The starting design is an antibody Fv, with a heavy chain (HC) and a light chain (LC), set against a bacterial ABM domain-containing protein. All structures and outcomes here are predictions, obtained by evaluating computer models of the interface, and none is measured.

Target sequence: MILAFIKMNVRPEKRKELLQTFQSIVPQMRTEKGCVDSQFYQNAEDENDVFLVEKWETQKTLDDHLLSHRFKVLMGAVSLLSRPPEITIHTVSQSSGLEPGIPTTQVGIQDLSI

Starting design: VH: QVQLVQSGAEVKKPGSSVKVSCKASGGSFIYISYSWVRQAPGQGLEWMGWIFLVSGKTNYAQKFQGRVIITADESSNTAYMELNSLKSEDTAVYYCAKKPIFPLIVGGKRQNNNHFIWGQGTMVTVSS VL: DIVLTQTPLSLPVSLGDQASISCRSSQSLLDSDGDTDLHWYLQKPGQSPKLLIYKVSNRASGVPDRFSGSGSGTDFTLKISRVEAEDLGVYFCSQDRWMGPITFGAGTKLELK

Here is the predicted structure of the unmutated complex.
């Protein structure tokens, strides 16, 4: 799994336009091949800080996204920012969580995997 | 090593126009800017404008506003600078330069340059 | 517009001397994120500018450690601890704020006495 973090600071007078762009693009982005999830967030401590979190199945699906028309439209919006966006990519070798309804009979293998 | 190749030297008459090209080699990364900078003989560097390759957004120096047109062709990764109504004072070496518009960090390691890469320059001579 | 003022405009030296070049900005180059896009270039006769120092103090790849940059806000300095023949040429400071104009200092000619 690949995580892409896109950190942005928007010029205050352009904040509405940027948020509208995300509202238009992000739902469609979730329909792209290999997109696991895509969400945008606004920092509660600074409403001009916006954070896009993207999850991709593979590096190839992320690479295809980065060359897509949709991503070019998103990068056309960088002129609304007060400074350059920061894009950080992480390769996740392991991801786990507790899902509702999973039998607890698998509990008991811990501390030996550290 | 130079990764930008500019078109050859040109000799022009006053009142004419020149169009200089700047082609990036080997690059697949398209989220870059091109800047044009000139240098008259024995003088300093003078910024003319920039363009973002993908969006086509431009910013021109006030001195050149109305005379300069900067364009780019994403498919060939080539930028162009056209300067109109040439005067003898426009005799200079014209440089292009490129850089990424944002840092790309993968696994804590930067994957693209955070500074300009310069072309070899194009001499434009304006004389009667 | 931001104006960069370099001093001196001509700096005669002997080989092995320490050299120091100043660049002063008409307004602070510190952005809201604490970053400063001030850079130093060396241009030799007949060549394009070559990057020496980016973002005040970072040496570009292949640049010897005798080059160092420092400063903040409006005042910046390039130092050469021991001048070599290959260091002769014209030095420029430059700034490139996000979405704004790019500006250059007038240059400092480093030359033999």
């Amino acid at each position: 799994m690949i995580l892409a973090f896109i950190k942005m600071n928007v010029r205050p007078e352009k904040r509405k336009e940027l948020l509208q762009t995300f509202q238009s693009i992000v739902p469609q982005m979730r329909t792209e091949k290999g997109c696991v999830d895509s969400q945008f967030y606004q920092n509660a401590e600074d409403e001009n800080d916006v954070f896009l979190v993207e999850k991709w199945e593979t590096q190839k699906t992320l690479d295809d996204h980065l060359l897509s028309h949709r991503f070019k439209v998103l990068m056309g919006a960088v002129s609304l920012l007060s400074r350059p966006p920061e894009i950080t990519i992480h390769t996740v070798s392991q991801s786990s969580g507790l899902e509702p309804g999973i039998p607890t009979t698998q509990v008991g293998i811990q501390d030996l995997s550290i | 090593q130079v990764q930008l190749v500019q078109s050859g030297a040109e000799v022009k008459k006053p009142g004419s126009s020149v169009k200089v090209s700047c082609k990036a080699s080997g690059g697949s990364f398209i989220y870059i800017s091109y800047s044009w900078v000139r240098q008259a003989p024995g003088q300093g560097l003078e910024w003319m404008g920039w363009i973002f390759l993908v969006s086509g957004k431009t910013n021109y120096a006030q001195k050149f506003q109305g005379r300069v047109i900067i364009t780019a062709d994403e498919s060939s990764n080539t930028a162009y600078m056209e300067l109109n109504s040439l005067k003898s004072e426009d005799t200079a070496v014209y440089y292009c330069a490129k850089k990424p518009i944002f840092p790309l960090i993968v696994g804590g390691k930067r994957q693209n340059n955070n500074h300009f890469i310069w072309g070899q320059g194009t001499m434009v001579t304006v004389s009667s | 517009d931001i104006v960069l003022t370099q001093t001196p405009l001509s700096l005669p030296v002997s080989l092995g001397d320490q050299a120091s070049i100043s660049c002063r900005s008409s307004q602070s180059l510190l952005d809201s994120d604490g970053d400063t896009d001030l850079h130093w270039y060396l241009q030799k006769p007949g060549q394009s500018p070559k990057l020496l120092i980016y973002k005040v103090s970072n040496r570009a790849s292949g640049v010897p450690d005798r080059f160092s940059g420092s400063g903040s806000g409006t005042d910046f300095t390039l130092k050469i601890s021991r001048v070599e023949a290959e260091d002769l040429g014209v030095y420029f400071c430059s700034q490139d704020r996000w979405m704004g104009p790019i500006t250059f200092g007038a240059g400092t000619k480093l030359e033999l006495k």

Numbering runs sequentially along each chain, not by an antibody scheme. Binder residues carry HC or LC, and unmarked residues are the target's.

CDR-H1 and CDR-H2 lie against the target's helical stretch from Leu66 to Ser79, where framework HC Glu74 also forms a salt bridge with Lys72. CDR-H3 runs beside a target strand, making backbone hydrogen bonds with Ile87 and Ile89. The light chain covers the loop between these regions, with LC Trp98 lying along it and LC Ser32 and LC Asp33 holding Arg83. Each variant is made from the working design, the best so far, and compared with it.

What happens with HC Y31G+V54D+F102L? HC Tyr31 hydrogen-bonds to the Leu66 backbone and packs against Leu66, Phe71, Lys72 and Met75. HC Val54 touches Lys72, and HC Phe102 rests on Met75, Pro85 and Ile87. The variant ranks far lower. HC Gly31 makes no steady contact, HC Asp54 meets Met75, and HC Leu102 keeps the old partners and adds Val78. The backbone bond from HC Gly107 to Ile89 also goes. Losing the tyrosine is a plausible cause, but the mutations cannot be separated here.

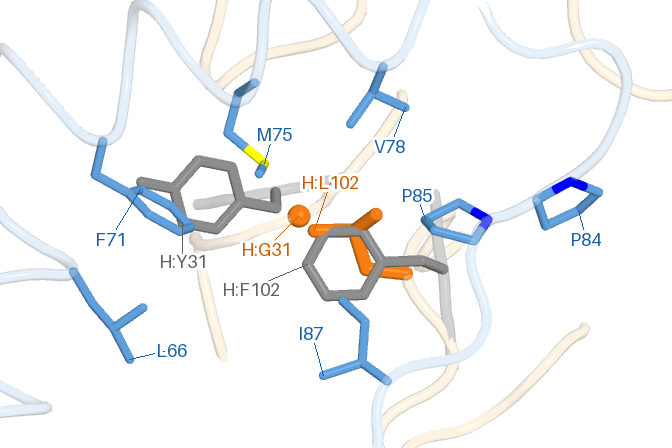
HC F102L and HC Y31G are shown near Phe71, Met75, Pro85 and Ile87, with old side chains gray, new ones orange and target residues blue. Throughout, dashed lines are the polar contacts of just the one model drawn; the text goes by what most predictions agree on, which may be fewer bonds.

How does HC F102Y fare? It adds a hydroxyl to the CDR-H3 ring that sits on Met75, Pro85 and Ile87. Predicted affinity is far lower. The tyrosine touches the same residues, so the contacts do not explain the drop. Possibly this nonpolar patch leaves a hydroxyl with neither room nor a hydrogen-bond partner.

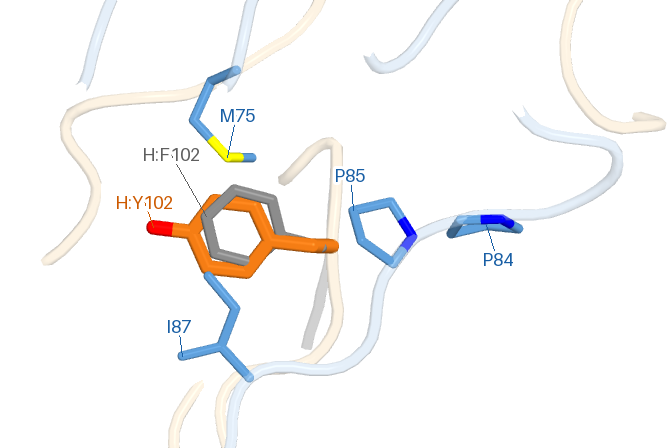
HC F102Y is shown with Met75, Pro84, Pro85 and Ile87.

What does HC Y31D do? A short acid replaces the CDR-H1 tyrosine that bonds to Leu66 and lies against Phe71, Lys72 and Met75. This variant ranks far lower, and no reliable binding pose emerges. Although Lys72 is nearby, a carboxylate is probably a poor substitute for a ring on this largely hydrophobic surface.

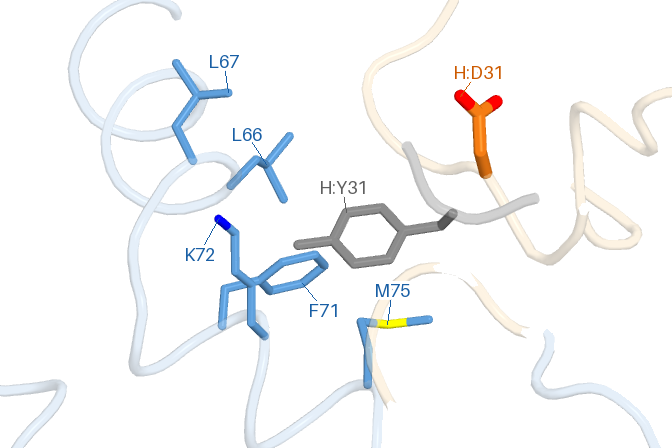
HC Y31D is shown with Leu66, Leu67, Phe71, Lys72 and Met75.

And HC Y31F? It keeps the ring that packs on the helix and removes the hydroxyl, the likely donor to the Leu66 backbone. Predicted affinity is lower. HC Phe31 still meets Phe71 and Met75 but loses Leu66 and Lys72, while HC Ile30 picks up Leu66. The ring seems to do part of the job, with the hydroxyl anchoring it in place.

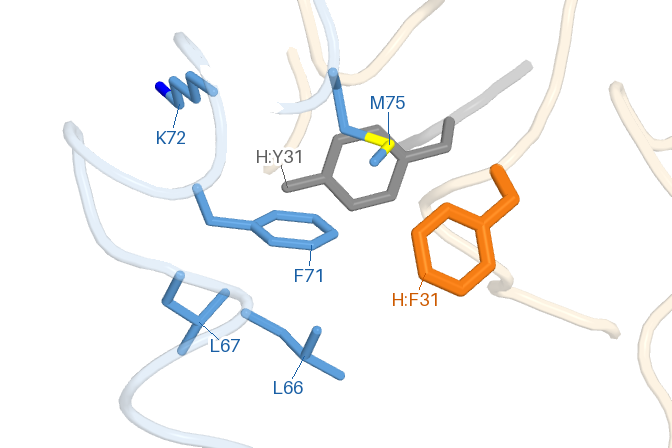
HC Y31F is shown among Leu66, Phe71, Lys72 and Met75.

What comes of HC V106P? HC Val106 packs against Ile89, between CDR-H3 residues that pair with the target's backbone. The design ranks far lower, and the complex cannot be modelled with confidence. Proline restricts backbone angles and lacks an amide hydrogen, so it may disrupt the shape this pairing needs.

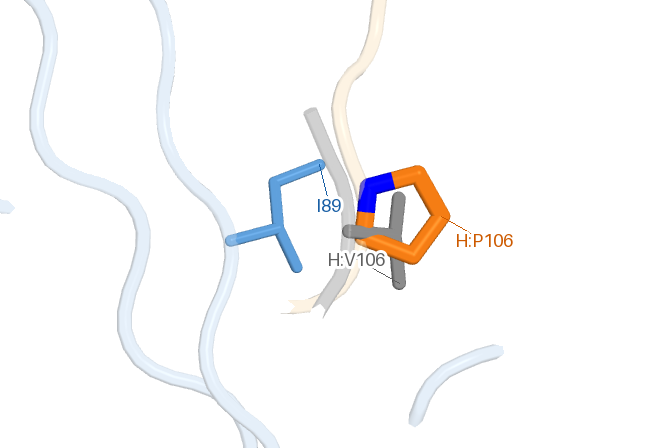
HC V106P is shown beside Ile89.

What about HC Y31G alone? It removes the whole side chain that reaches Leu66, Phe71, Lys72 and Met75. Predicted affinity is far lower, with no dependable pose. This mutation is therefore enough to cause a drop like that of the first variant, which leaves the effects of HC Asp54 and HC Leu102 unknown.

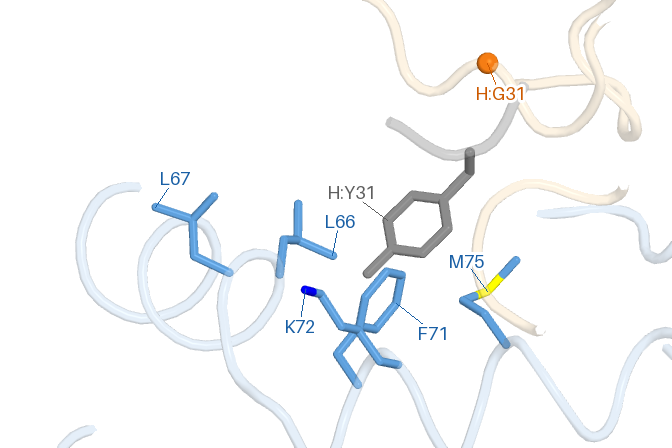
HC Y31G is shown with Leu66, Phe71, Lys72 and Met75.

How does HC Y31F combine with LC L30V+M99G? HC Tyr31 holds the helix around Phe71, LC Leu30 in CDR-L1 has no steady target contact, and LC Met99 in CDR-L3 touches Ser79. The combination ranks far lower and yields no trustworthy pose. Since HC Y31F alone costs less, the light-chain mutations probably add to the loss, perhaps through lost Ser79 packing or a looser loop.

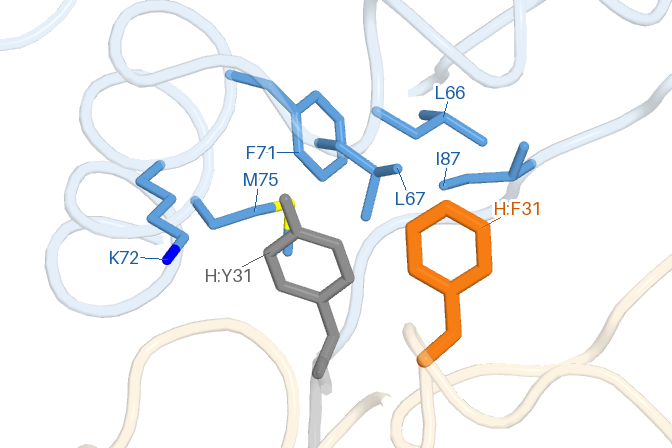
HC Y31F is shown with Leu66, Phe71, Lys72, Met75 and Ile87.

Where does HC Y31I land? A branched aliphatic side chain takes over from the tyrosine on Leu66, Phe71, Lys72 and Met75. It ranks far lower, and its pose is uncertain. Hydrophobicity alone is apparently insufficient, as isoleucine has neither the reach, the flat ring nor the hydroxyl.

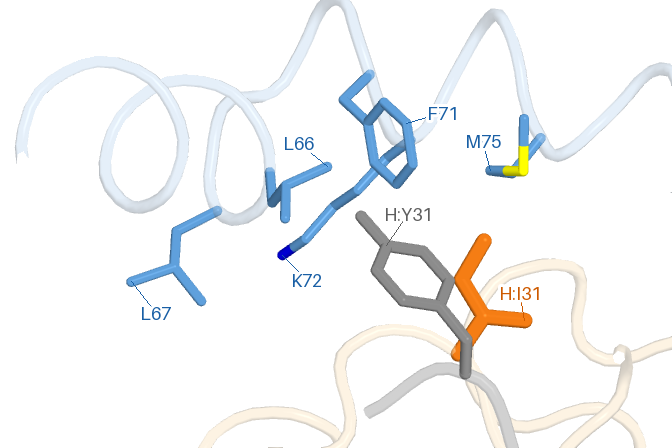
HC Y31I is shown against Leu66, Phe71, Lys72 and Met75.

What follows from HC Y31F+F102I with LC D33E? The two heavy-chain rings share Met75 and extend toward Leu66 and Ile87 respectively, while LC Asp33 forms a salt bridge with Arg83. Predicted affinity is far lower. LC Glu33 preserves the bridge, but HC Phe31 now touches Phe71 and Ile87, and HC Ile102 keeps only Pro85 and Ile87. Both have left Met75, and HC Phe52 loses Val78. Rearranged hydrophobic packing is a likely cause, though no one mutation can be blamed.

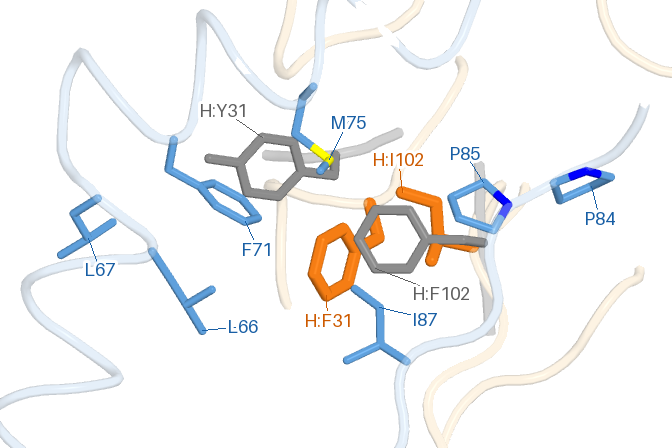
HC Y31F and HC F102I are shown with Phe71, Met75, Pro85 and Ile87.

What does LC M99L do? It exchanges the flexible methionine on Ser79 for a branched side chain of similar size. The variant ranks higher and becomes the working design. LC Leu99 touches the same residue, so the contacts offer no explanation. Leucine may simply fit with less loss of freedom.

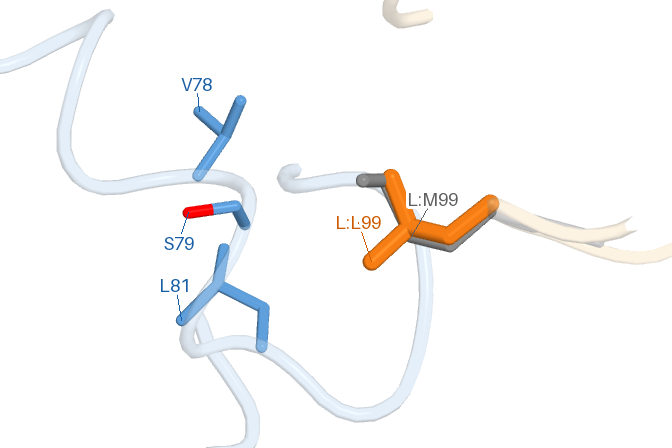
LC M99L is shown near Val78, Ser79 and Leu81.

How does HC P103K fare? In the working design, this CDR-H3 proline packs against Glu86 and makes a backbone hydrogen bond with Ile87. Predicted affinity is higher, and the mutation is carried forward. HC Lys103 keeps both contacts and adds a backbone bond to Pro85, although the HC Gly107 bond to Ile89 and some packing on Leu67 and Ile89 disappear. The amide hydrogen that proline lacks probably extends the strand pairing. The positive charge may also suit Glu86, but no salt bridge appears.

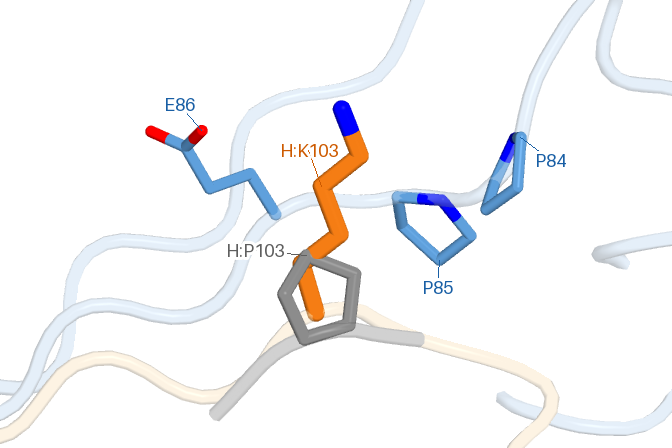
HC P103K is shown with Pro84, Pro85 and Glu86.

What happens with HC I105Y+G107N+N113S? HC Ile105 packs on Glu86 and Thr88 and pairs with the backbone of Ile87 and Ile89. HC Gly107 only grazes Ile89, and HC Asn113 has no steady contact. This set ranks higher and joins the working design. HC Tyr105 keeps the isoleucine's contacts, HC Asn107 bonds to the Ile89 backbone and to both backbone and side chain of Thr91, and HC Ser113 stays off the target. HC Leu104 also regains Ile89. Broader packing or the added bonds could be responsible.

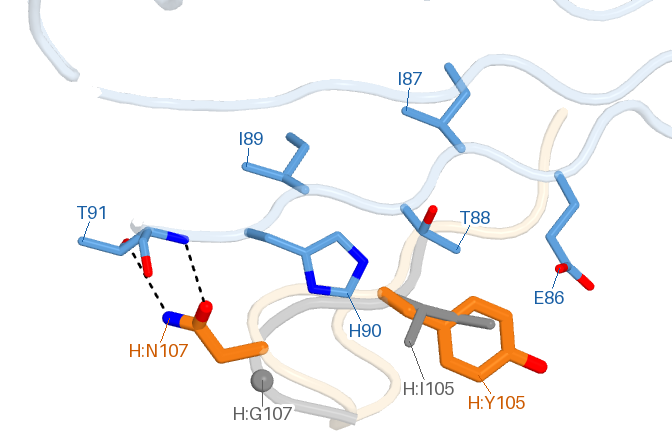
HC I105Y and HC G107N are shown along the strand from Glu86 to Thr91.

What does the reversal HC N107G show? It removes the asparagine that bonds to Ile89 and Thr91. Predicted affinity is about the same, and the working design keeps HC Asn107. Glycine retains the Ile89 backbone bond and loses Thr91, so the Thr91 bonds appear dispensable. The preceding gain more likely comes from HC Tyr105 or HC Ser113, with the tyrosine the more natural candidate because it touches the target.

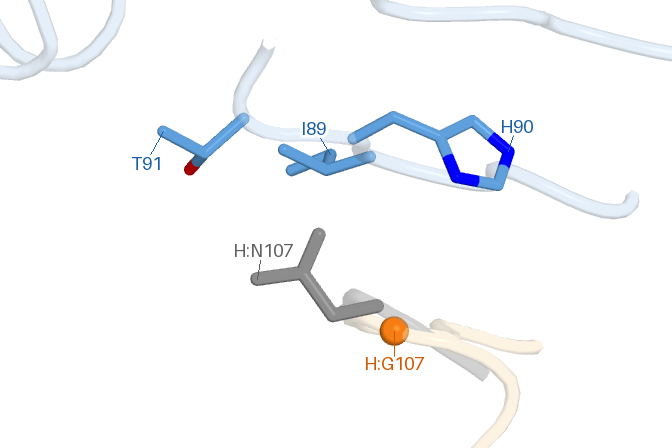
HC N107G is shown beside Ile89, His90 and Thr91.

And the reversal HC K103P? The lysine packs on Glu86 and pairs with the backbone of Pro85 and Ile87. The variant ranks lower, so HC Lys103 stays. Proline keeps Glu86 and Ile87 but loses the Pro85 bond, and renewed packing of HC Ile30 on Leu67 and LC Trp98 on Pro85 does not compensate. This supports the idea that a free backbone amide matters here.

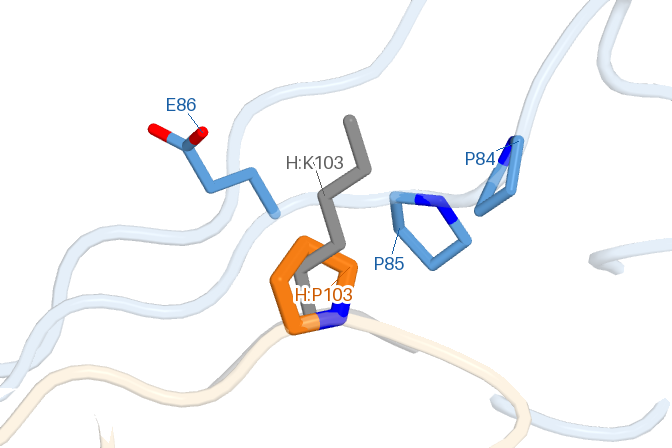
HC K103P is shown next to Pro84, Pro85 and Glu86.

What comes of HC I101L? This CDR-H3 isoleucine only brushes Met75, Val78, Pro84 and Pro85. The ranking is essentially unchanged, and the mutation is not kept. Leucine lightly touches all but Met75, and HC Phe52 loses Val78. Such a marginal position seems to accept either isomer.

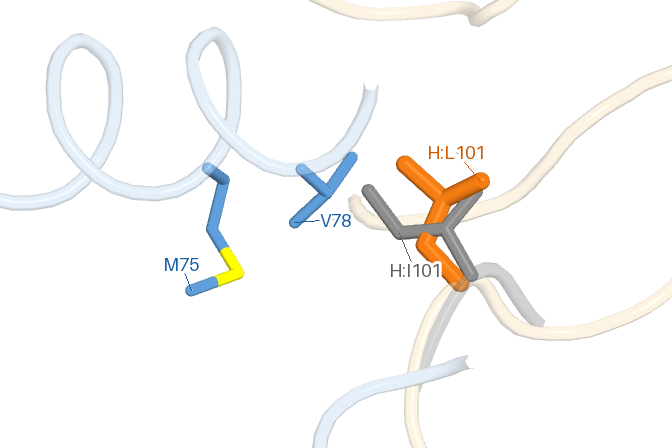
HC I101L is shown near Met75 and Val78.

How does HC K57L+Y105H with LC W98D fare? HC Lys57 touches Ser79, and HC Tyr105 lies along the strand at Glu86 and Thr88. LC Trp98 packs on Val78, Ser82, Arg83 and Pro84 and bonds to the Leu81 backbone. Predicted affinity is far lower. HC Leu57 and HC His105 keep their predecessors' contacts, but LC Asp98 merely skims Ser82, and LC Leu99 loses Ser79. The missing indole is the likeliest cause, though it is not tested alone.

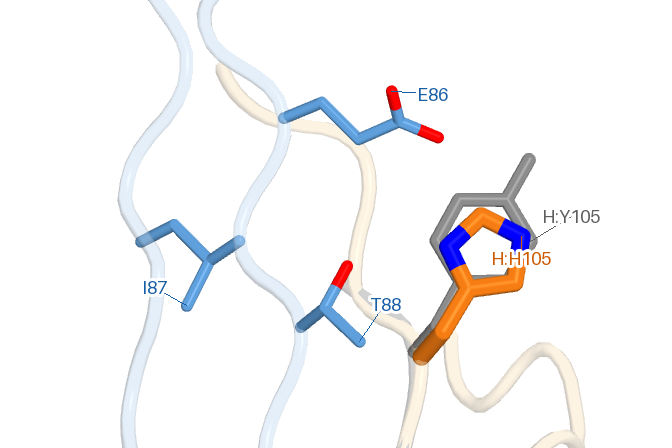
HC Y105H is shown with Glu86, Ile87 and Thr88.

What does HC F52I do? It replaces the CDR-H2 ring that packs on Val78 with a smaller hydrophobic group. The variant ranks about level, and the working design stays as it is. HC Ile52 hardly reaches Val78, while HC Val54 gains Met75 and LC Trp98 gains Pro85. Either the ring contributes little or these shifts offset its loss.

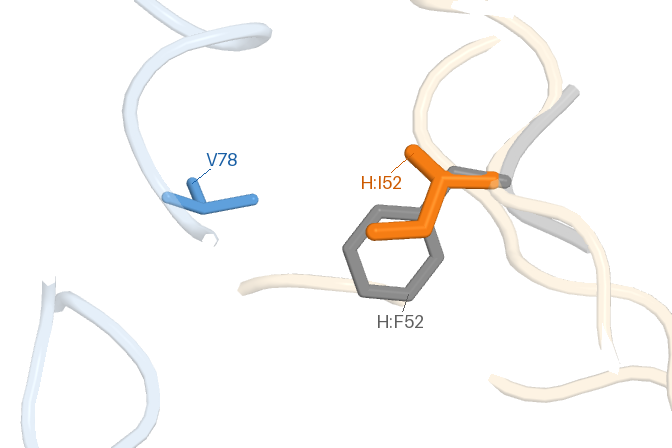
HC F52I is shown beside Val78.

The best design overall carries HC P103K+I105Y+G107N+N113S and LC M99L. It ranks far higher than the start, and its interface is modelled with confidence.

Final design: VH: QVQLVQSGAEVKKPGSSVKVSCKASGGSFIYISYSWVRQAPGQGLEWMGWIFLVSGKTNYAQKFQGRVIITADESSNTAYMELNSLKSEDTAVYYCAKKPIFKLYVNGKRQNSNHFIWGQGTMVTVSS VL: DIVLTQTPLSLPVSLGDQASISCRSSQSLLDSDGDTDLHWYLQKPGQSPKLLIYKVSNRASGVPDRFSGSGSGTDFTLKISRVEAEDLGVYFCSQDRWLGPITFGAGTKLELK

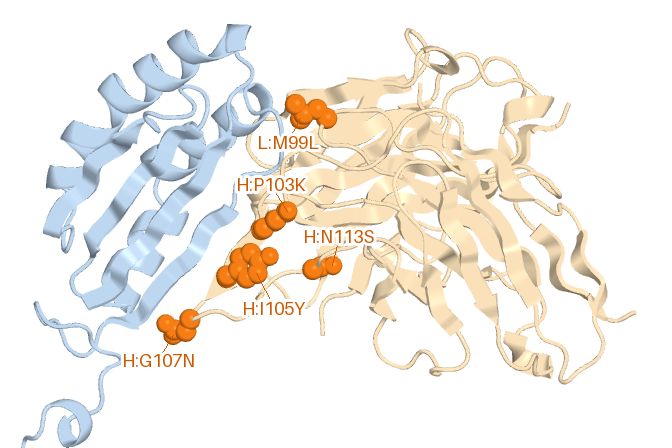
The whole final complex is shown with the target pale blue, the binder pale orange and the side chains that differ from the start as orange spheres.

What does this target want from a binder? On the helical surface, the predictions favor HC Tyr31, with its ring on Phe71, Lys72 and Met75 and its hydrogen bond to Leu66. Beside it they favor the nonpolar ring of HC Phe102 on Met75, Pro85 and Ile87. Along the strand they favor a CDR-H3 backbone free to pair from Pro85 to Ile89, with HC Lys103, HC Val106 and probably HC Tyr105. From the light chain they favor LC Leu99 at Ser79 and, on less direct evidence, LC Trp98 across the loop. The salt bridges to Lys72 and Arg83 persist in the final design, but their worth is untested.

HC positions 52, 101 and 107 tolerate the substitutions tried. The predictions argue against a smaller, charged or hydroxyl-free side chain at HC 31, an added hydroxyl at HC 102, proline at HC 103 or HC 106, and probably a small acid at LC 98.